Interviewer: A tryptophan sits in a helix at this site on the target, a DUF1493 family protein from Bacteroidota. We start with a nanobody, numbered sequentially along its chain.

Target: MEKEFNELKLFLSEFWSYNITKIKEEYSLDDLGMYGDDKRDFLKAFFEKFDIDSEDMNYEKFCEPEIFNPLSFIFKKMKNEKIKIPINHLVSVIKKRKWFDPT

Starting nanobody: QVQLVESGGGLVQAGGSLRLSCAASGYTDDIINYGWYRQAPGKERELVAGINVASGRTYYADSVKGRFTISRDNAKNTVYLQMNSLKPEDTAVYYCAATLIGQPDIDYWGQGTQVTVSS

The two are predicted to dock like this:
């Protein structure tokens, strides 16, 4: 298992109440239950923790509005409208030390 | 597998209060979001309130903001909906729902509990 992936899992469990054994590299932040302000808060903390150049980050591409209700009918529709951020993409961002959009 | 059982519904006069409970059992450590939904006769089921287990963040429908409060106790297997200043429009069957980590498209539902608000 990759060193950076293990560091990211540890950070997730320290930042919020995640069980490390439930986190898979192919999961997106959506699979982890992160939406709206949770995504914004996590990403900001992630950039600080791993010393990432985040100049190119446009949060509006990835994060739902602050009034988002995660279990709403609109949530399932909006999942298709926001770009997903996979955990393995964040691992690549850690290695590069600079944000770039996932494809 | 997760099972959800609601309780606390009943008949109450307008302006009154009720507290709903949702007891979770099974693989409760996998739960990442809880929600309270309601469905009135002839209407679609709508989200009332939600809570994220990891962050603790709560969410409310505009129609209930300031009147309803979702909470989770330290045991982490029970979620509550405190309903204050009840209106006849709040009359519905209330359902507890949950989603599990890694399964964002699968919702688990309780059987529902009736809330009836008389004028």
């Amino acid at each position: 298992m990759e060193k950076e992936f293990n560091e990211l899992k540890l950070f997730l469990s320290e930042f919020w109440s995640y069980n490390i054994t439930k986190i898979k590299e192919e999961y997106s932040l959506d699979d982890l239950g992160m939406y709206g302000d949770d995504k914004r808060d996590f990403l900001k903390a992630f950039f600080e923790k791993f010393d990432i150049d985040s100049e190119d980050m446009n949060y509006e591409k990835f994060c739902e509005p602050e009034i988002f209700n995660p279990l709403s009918f609109i949530f399932k529709k909006m999942k298709n409208e926001k770009i997903k951020i996979p955990i393995n993409h964040l691992v690549s961002v850690i290695k590069k030390r600079k944000w770039f959009d996932p494809t | 597998q997760v099972q959800l059982v609601e309780s606390g519904g009943g008949l109450v006069q307008a302006g009154g209060s009720l507290r709903l409970s949702c007891a979770a059992s099974g693989y409760t450590d996998d739960i990442i979001n809880y929600g309270w939904y309601r469905q009135a006769p002839g209407k679609e089921r709508e989200l009332v309130a939600g809570i994220n287990v990891a962050s603790g963040r709560t969410y409310y429908a505009d129609s209930v903001k300031g009147r309803f409060t979702i909470s989770r106790d330290n045991a982490k297997n029970t979620v509550y909906l405190q309903m204050n200043s009840l209106k006849p429009e709040d009359t519905a069957v209330y359902y507890c729902a949950a989603t599990l980590i890694g399964q964002p498209d699968i919702d688990y539902w309780g059987q529902g509990t009736q809330v009836t608000v008389s004028s």

What else does the site offer?

Designer: Besides Trp16, the target presents aromatic Tyr18, acidic Asp30, Asp31, Asp37, Asp38 and Asp41, and hydrophobic Leu71, Ile74 and Phe75. All structures and binding effects here come from computation, not experiment.

Interviewer: What does Pro104→Trp do in the nanobody's CDR3 loop?

Designer: Computed binding holds level, so the parent sequence, our best so far, stays. Proline rests against target Asp31, and tryptophan also reaches Asp30, Lys79 and Lys84. The nanobody's CDR1 loses contacts, perhaps cancelling the gain.

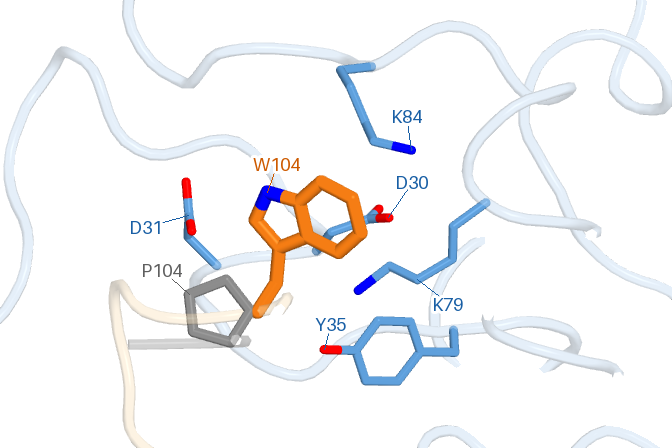
Pro104→Trp near target Asp30, Asp31, Lys79 and Lys84, with the old side chain gray, the new one orange and target residues blue. Throughout, dashed lines are the polar contacts of just the one model drawn; the text goes by what most predictions agree on, which may be fewer bonds.

Interviewer: And Ile101→Phe with Pro104→Arg, both in CDR3?

Designer: That candidate scores far below the parent. Phenylalanine adds target Tyr18 and Tyr27 to isoleucine's partners, Lys22 and Leu32, while arginine puts positive charge near target Lys84. Repulsion or bulk could be responsible.

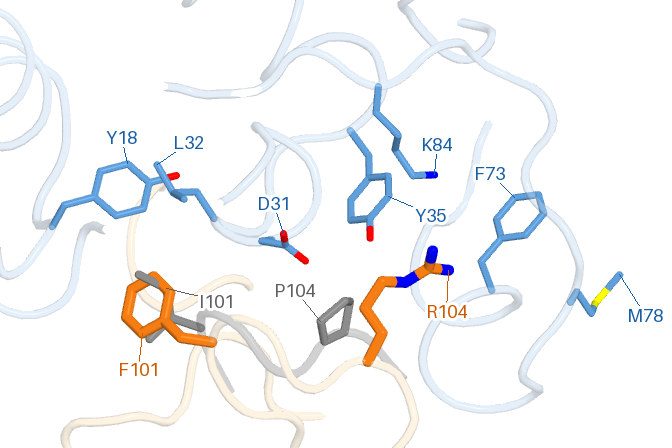
Ile101→Phe and Pro104→Arg, with target Tyr18, Asp31, Leu32 and Lys84.

Interviewer: What about Pro104→Asp?

Designer: Predicted affinity is about the same. Aspartate leaves target Asp31 and only grazes Ile74, while nanobody Ile106 gains target Phe75. The proline's contact seems dispensable.

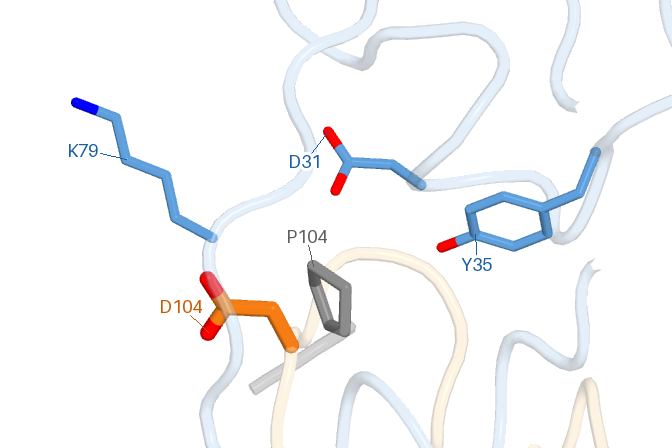
Pro104→Asp, with target Asp31, Tyr35 and Lys79.

Interviewer: Suppose Tyr59→Asp in CDR2 accompanies Ile101→Phe.

Designer: Computed binding goes down sharply. Tyrosine lies against target Asn69 and Pro70, whereas aspartate meets Asn69 and Leu71. Phenylalanine again reaches target Tyr18, and the nanobody shifts. Both poor candidates contain Phe101, which makes it suspect, but neither isolates it.

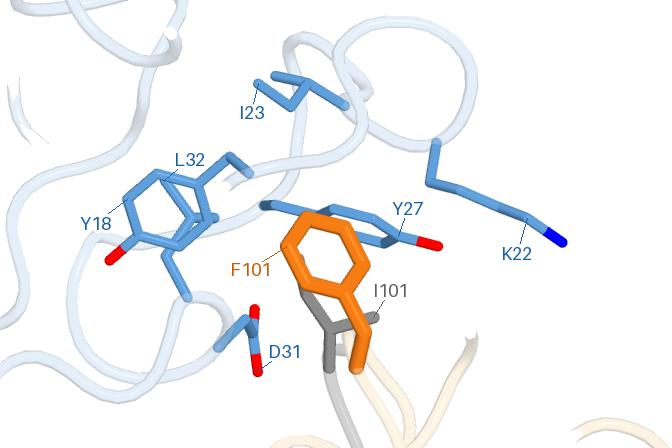
Ile101→Phe, with target Tyr18, Lys22, Tyr27 and Leu32.

Interviewer: How does Arg57→His fare in CDR2?

Designer: It scores level with the parent. Arginine's salt bridges to target Asp38 and Asp41 give way to a hydrogen bond with Asp38 and packing on Trp16. The nanobody repositions and its Asn33 and Asn52 gain hydrogen bonds, which may compensate.

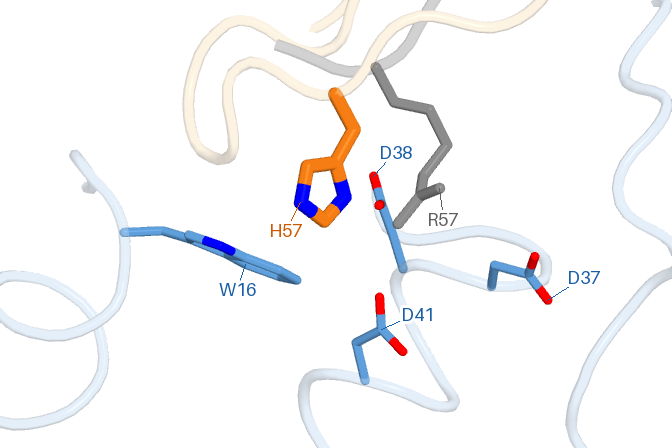
Arg57→His, with target Trp16, Asp37, Asp38 and Asp41.

Interviewer: And Ser55→Asp in CDR2 with Pro104→Glu?

Designer: This candidate is far less likely to bind, by the model, and cannot be placed reliably. In the parent, Ser55 hydrogen-bonds to target Asp38 and Pro104 touches target Asp31. New negative charges there might be repelled, though that is only an inference.

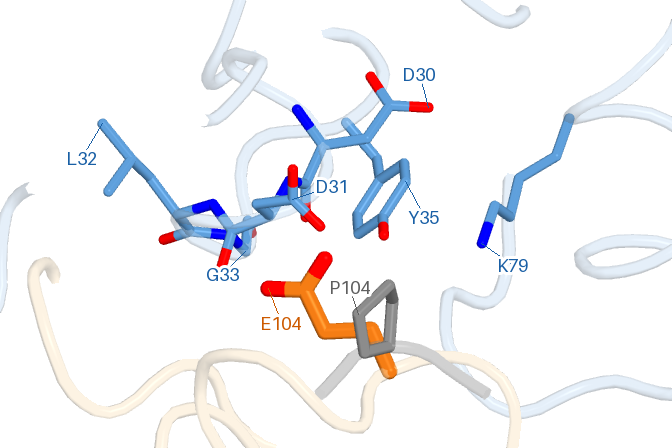
Pro104→Glu, laid onto the parent's pose, with target Asp30, Asp31 and Lys79.

Interviewer: What happens with Ile32→Thr in CDR1?

Designer: Predicted affinity rises, and this becomes the parent sequence. Isoleucine touches target Tyr18 and Gly33; threonine touches Leu32 and Gly33. Nanobody Asn33 now hydrogen-bonds to the target's Gly33 backbone, and nanobody Asn52 to Asp38. The smaller residue may let the loop settle better, but those bonds also appear with His57 for no gain, so they cannot be the whole explanation.

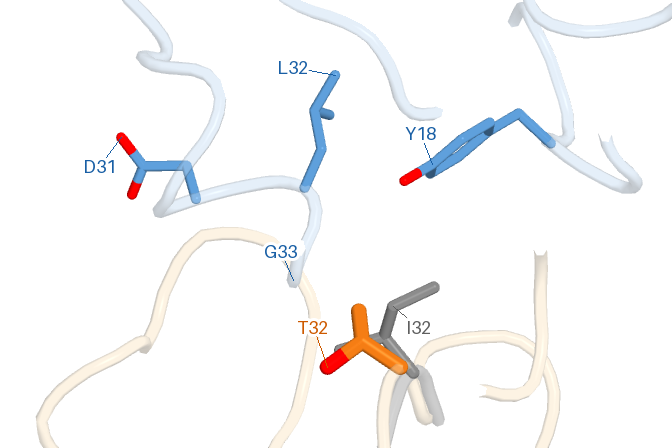
Ile32→Thr, with target Tyr18, Leu32 and Gly33.

Interviewer: And Ala54→His in CDR2?

Designer: It scores above the parent and is carried forward. Alanine touches target Tyr18 and makes a backbone hydrogen bond with Ser17. Histidine packs against both Trp16 and Tyr18 and hydrogen-bonds to the Trp16 backbone. A flat, polar ring plausibly suits aromatic neighbours with accessible backbone.

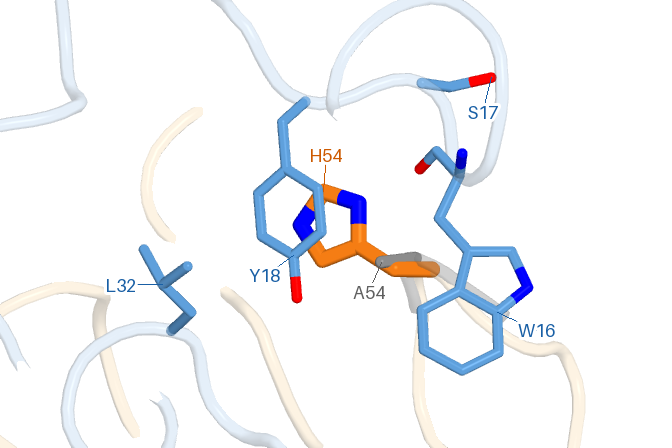
Ala54→His, with target Trp16, Ser17 and Tyr18.

Interviewer: What about Ser55→Ile with Gly102→Tyr in CDR3?

Designer: The pair is expected to hurt badly. Isoleucine keeps target Trp16 but cannot make serine's hydrogen bond to Asp38. Tyrosine retains glycine's backbone bond to target Asp31 and adds contacts with Tyr18, Lys22 and Tyr27. Yet the nanobody shifts and CDR1 loses contacts, so added bulk at either position may be displacing it.

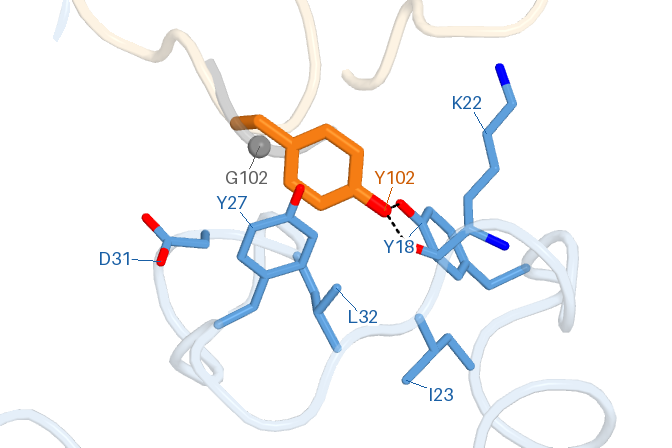
Gly102→Tyr, with target Tyr18, Lys22, Tyr27 and Asp31.

Interviewer: And His54→Ala together with Pro104→Asp?

Designer: Predicted affinity falls steeply. Alanine still touches target Trp16 and Tyr18 but loses the bond to the Trp16 backbone. Aspartate gives up target Asp31 and Lys79. It was neutral in an earlier parent, so losing histidine is the likelier cause.

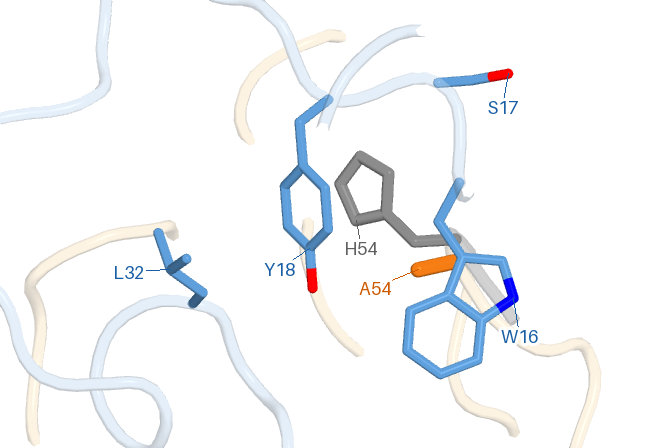
His54→Ala, with target Trp16, Ser17 and Tyr18.

Interviewer: How does His54→Ser compare?

Designer: It scores far below the parent. Serine keeps the hydrogen bond to the target's Trp16 backbone and the Tyr18 contact, but no longer packs against Trp16. Since alanine touches both aromatics without that bond, histidine's advantage seems to be supplying a ring and a hydrogen bond together.

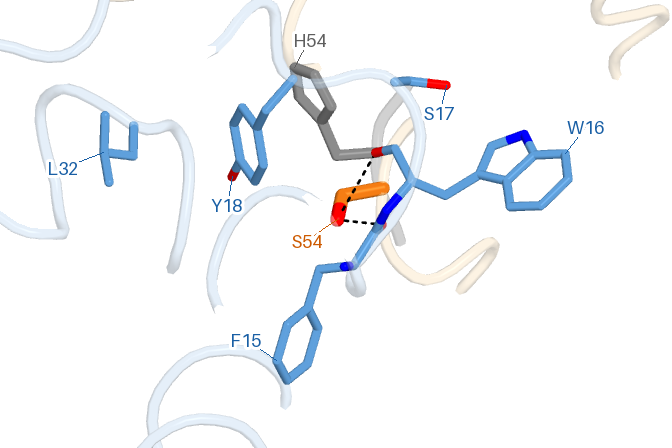
His54→Ser, with target Trp16, Ser17 and Tyr18.

Interviewer: What does Asn52→Ser do in CDR2?

Designer: Computed binding hardly moves, and the parent stays. Asparagine hydrogen-bonds to target Asp38 and the Gly33 backbone. The shorter serine keeps only Asp38, suggesting the second bond is expendable.

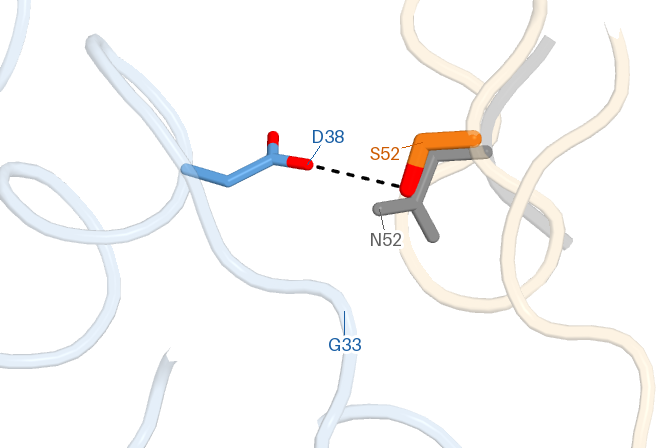
Asn52→Ser, with target Gly33 and Asp38.

Interviewer: And Asp107→Asn in CDR3?

Designer: It is expected neither to help nor to hurt. Aspartate forms a salt bridge with target Lys76 in the starting design, but in this parent merely brushes Ile74. Asparagine skims target Pro70 and Leu71, so removing the charge builds no substantial contact.

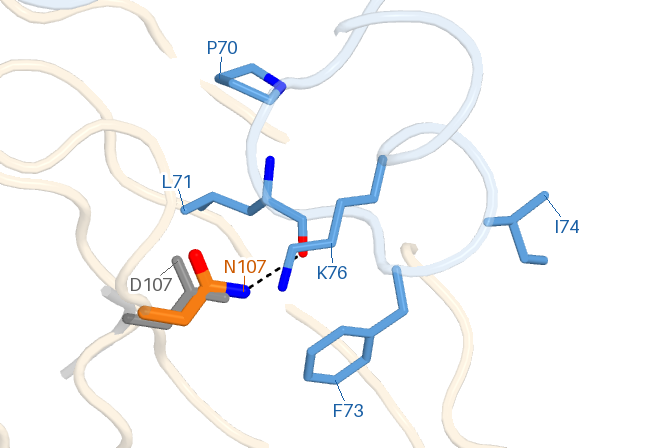
Asp107→Asn, with target Pro70, Leu71, Ile74 and Lys76.

Interviewer: What about Ile106→Thr with Asp107→Leu?

Designer: Computed binding goes up, and both mutations enter the parent sequence. Ile106 has no stable partner, and threonine only grazes target Ile74. Leucine packs against target Ile74 and Phe75, and nanobody framework Trp109 also gains Phe75. Covering that hydrophobic patch is a plausible reason, though neither mutation is tested alone.

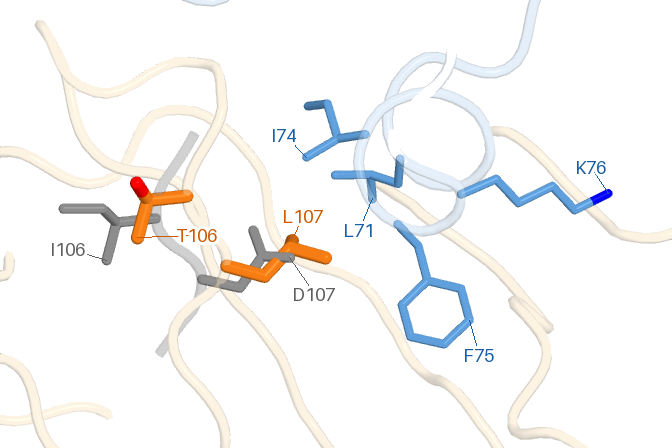
Ile106→Thr and Asp107→Leu, with target Leu71, Ile74 and Phe75.

Interviewer: And Gly35→Asn in CDR1?

Designer: Predicted affinity is essentially unchanged, so glycine stays. It scarcely reaches target Leu71, while asparagine packs against Phe68. Nanobody framework residues Tyr37 and Arg45 trade target Phe75 for Asn69 and Leu71 respectively, apparently an even exchange.

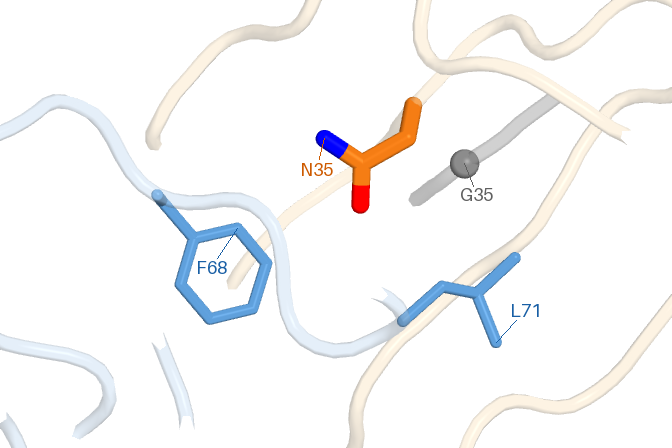
Gly35→Asn, with target Phe68 and Leu71.

Interviewer: How does Gly102→Ala fare?

Designer: By the model, it is less likely to bind. Alanine keeps the backbone bond to target Asp31 and adds Tyr27. Nanobody Tyr37 and Arg45 lose target Phe75, but that also happens with Asn35 at no cost, so contacts do not clearly explain this. The loop may need glycine's backbone freedom, which would also fit the tyrosine candidate.

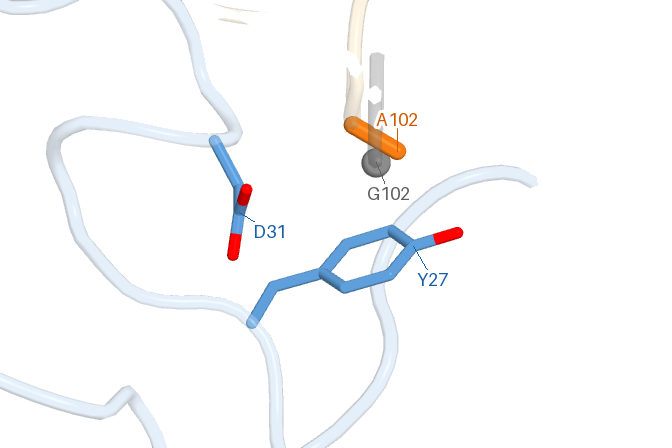
Gly102→Ala, with target Tyr27 and Asp31.

Interviewer: Which design comes out best overall?

Designer: The one carrying Ile32→Thr, Ala54→His, Ile106→Thr and Asp107→Leu. It scores far above the start, with a confidently predicted interface.

Final nanobody: QVQLVESGGGLVQAGGSLRLSCAASGYTDDITNYGWYRQAPGKERELVAGINVHSGRTYYADSVKGRFTISRDNAKNTVYLQMNSLKPEDTAVYYCAATLIGQPDTLYWGQGTQVTVSS

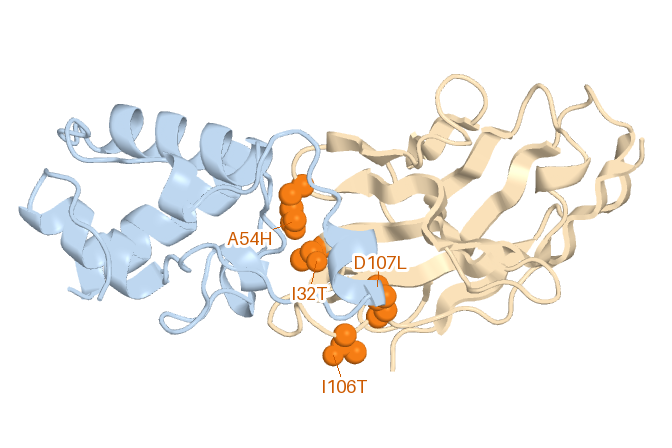
The whole final complex, with the target pale blue, the nanobody pale orange and side chains that differ from the start as orange spheres.

Interviewer: So what does this target want from a binder?

Designer: The predictions most clearly favor histidine at nanobody position 54, lying against target Trp16 and Tyr18 while hydrogen-bonding to the backbone. They prefer threonine to isoleucine at 32, beside target Leu32 and Gly33, and glycine at 102, where the backbone meets target Asp31. They also favor Thr106 with Leu107, the leucine joining the framework over target Ile74 and Phe75.

Target Asp38 is met by the nanobody's polar side chains at 52, 55 and 57, though serine serves at 52 and histidine at 57. Position 104 tolerates tryptophan or aspartate. Avoid shrinking His54 or enlarging Gly102. More tentatively, since the evidence comes from paired mutations, keep nanobody Ser55, Tyr59 and Ile101, and avoid placing a charge beside a like charge on the target.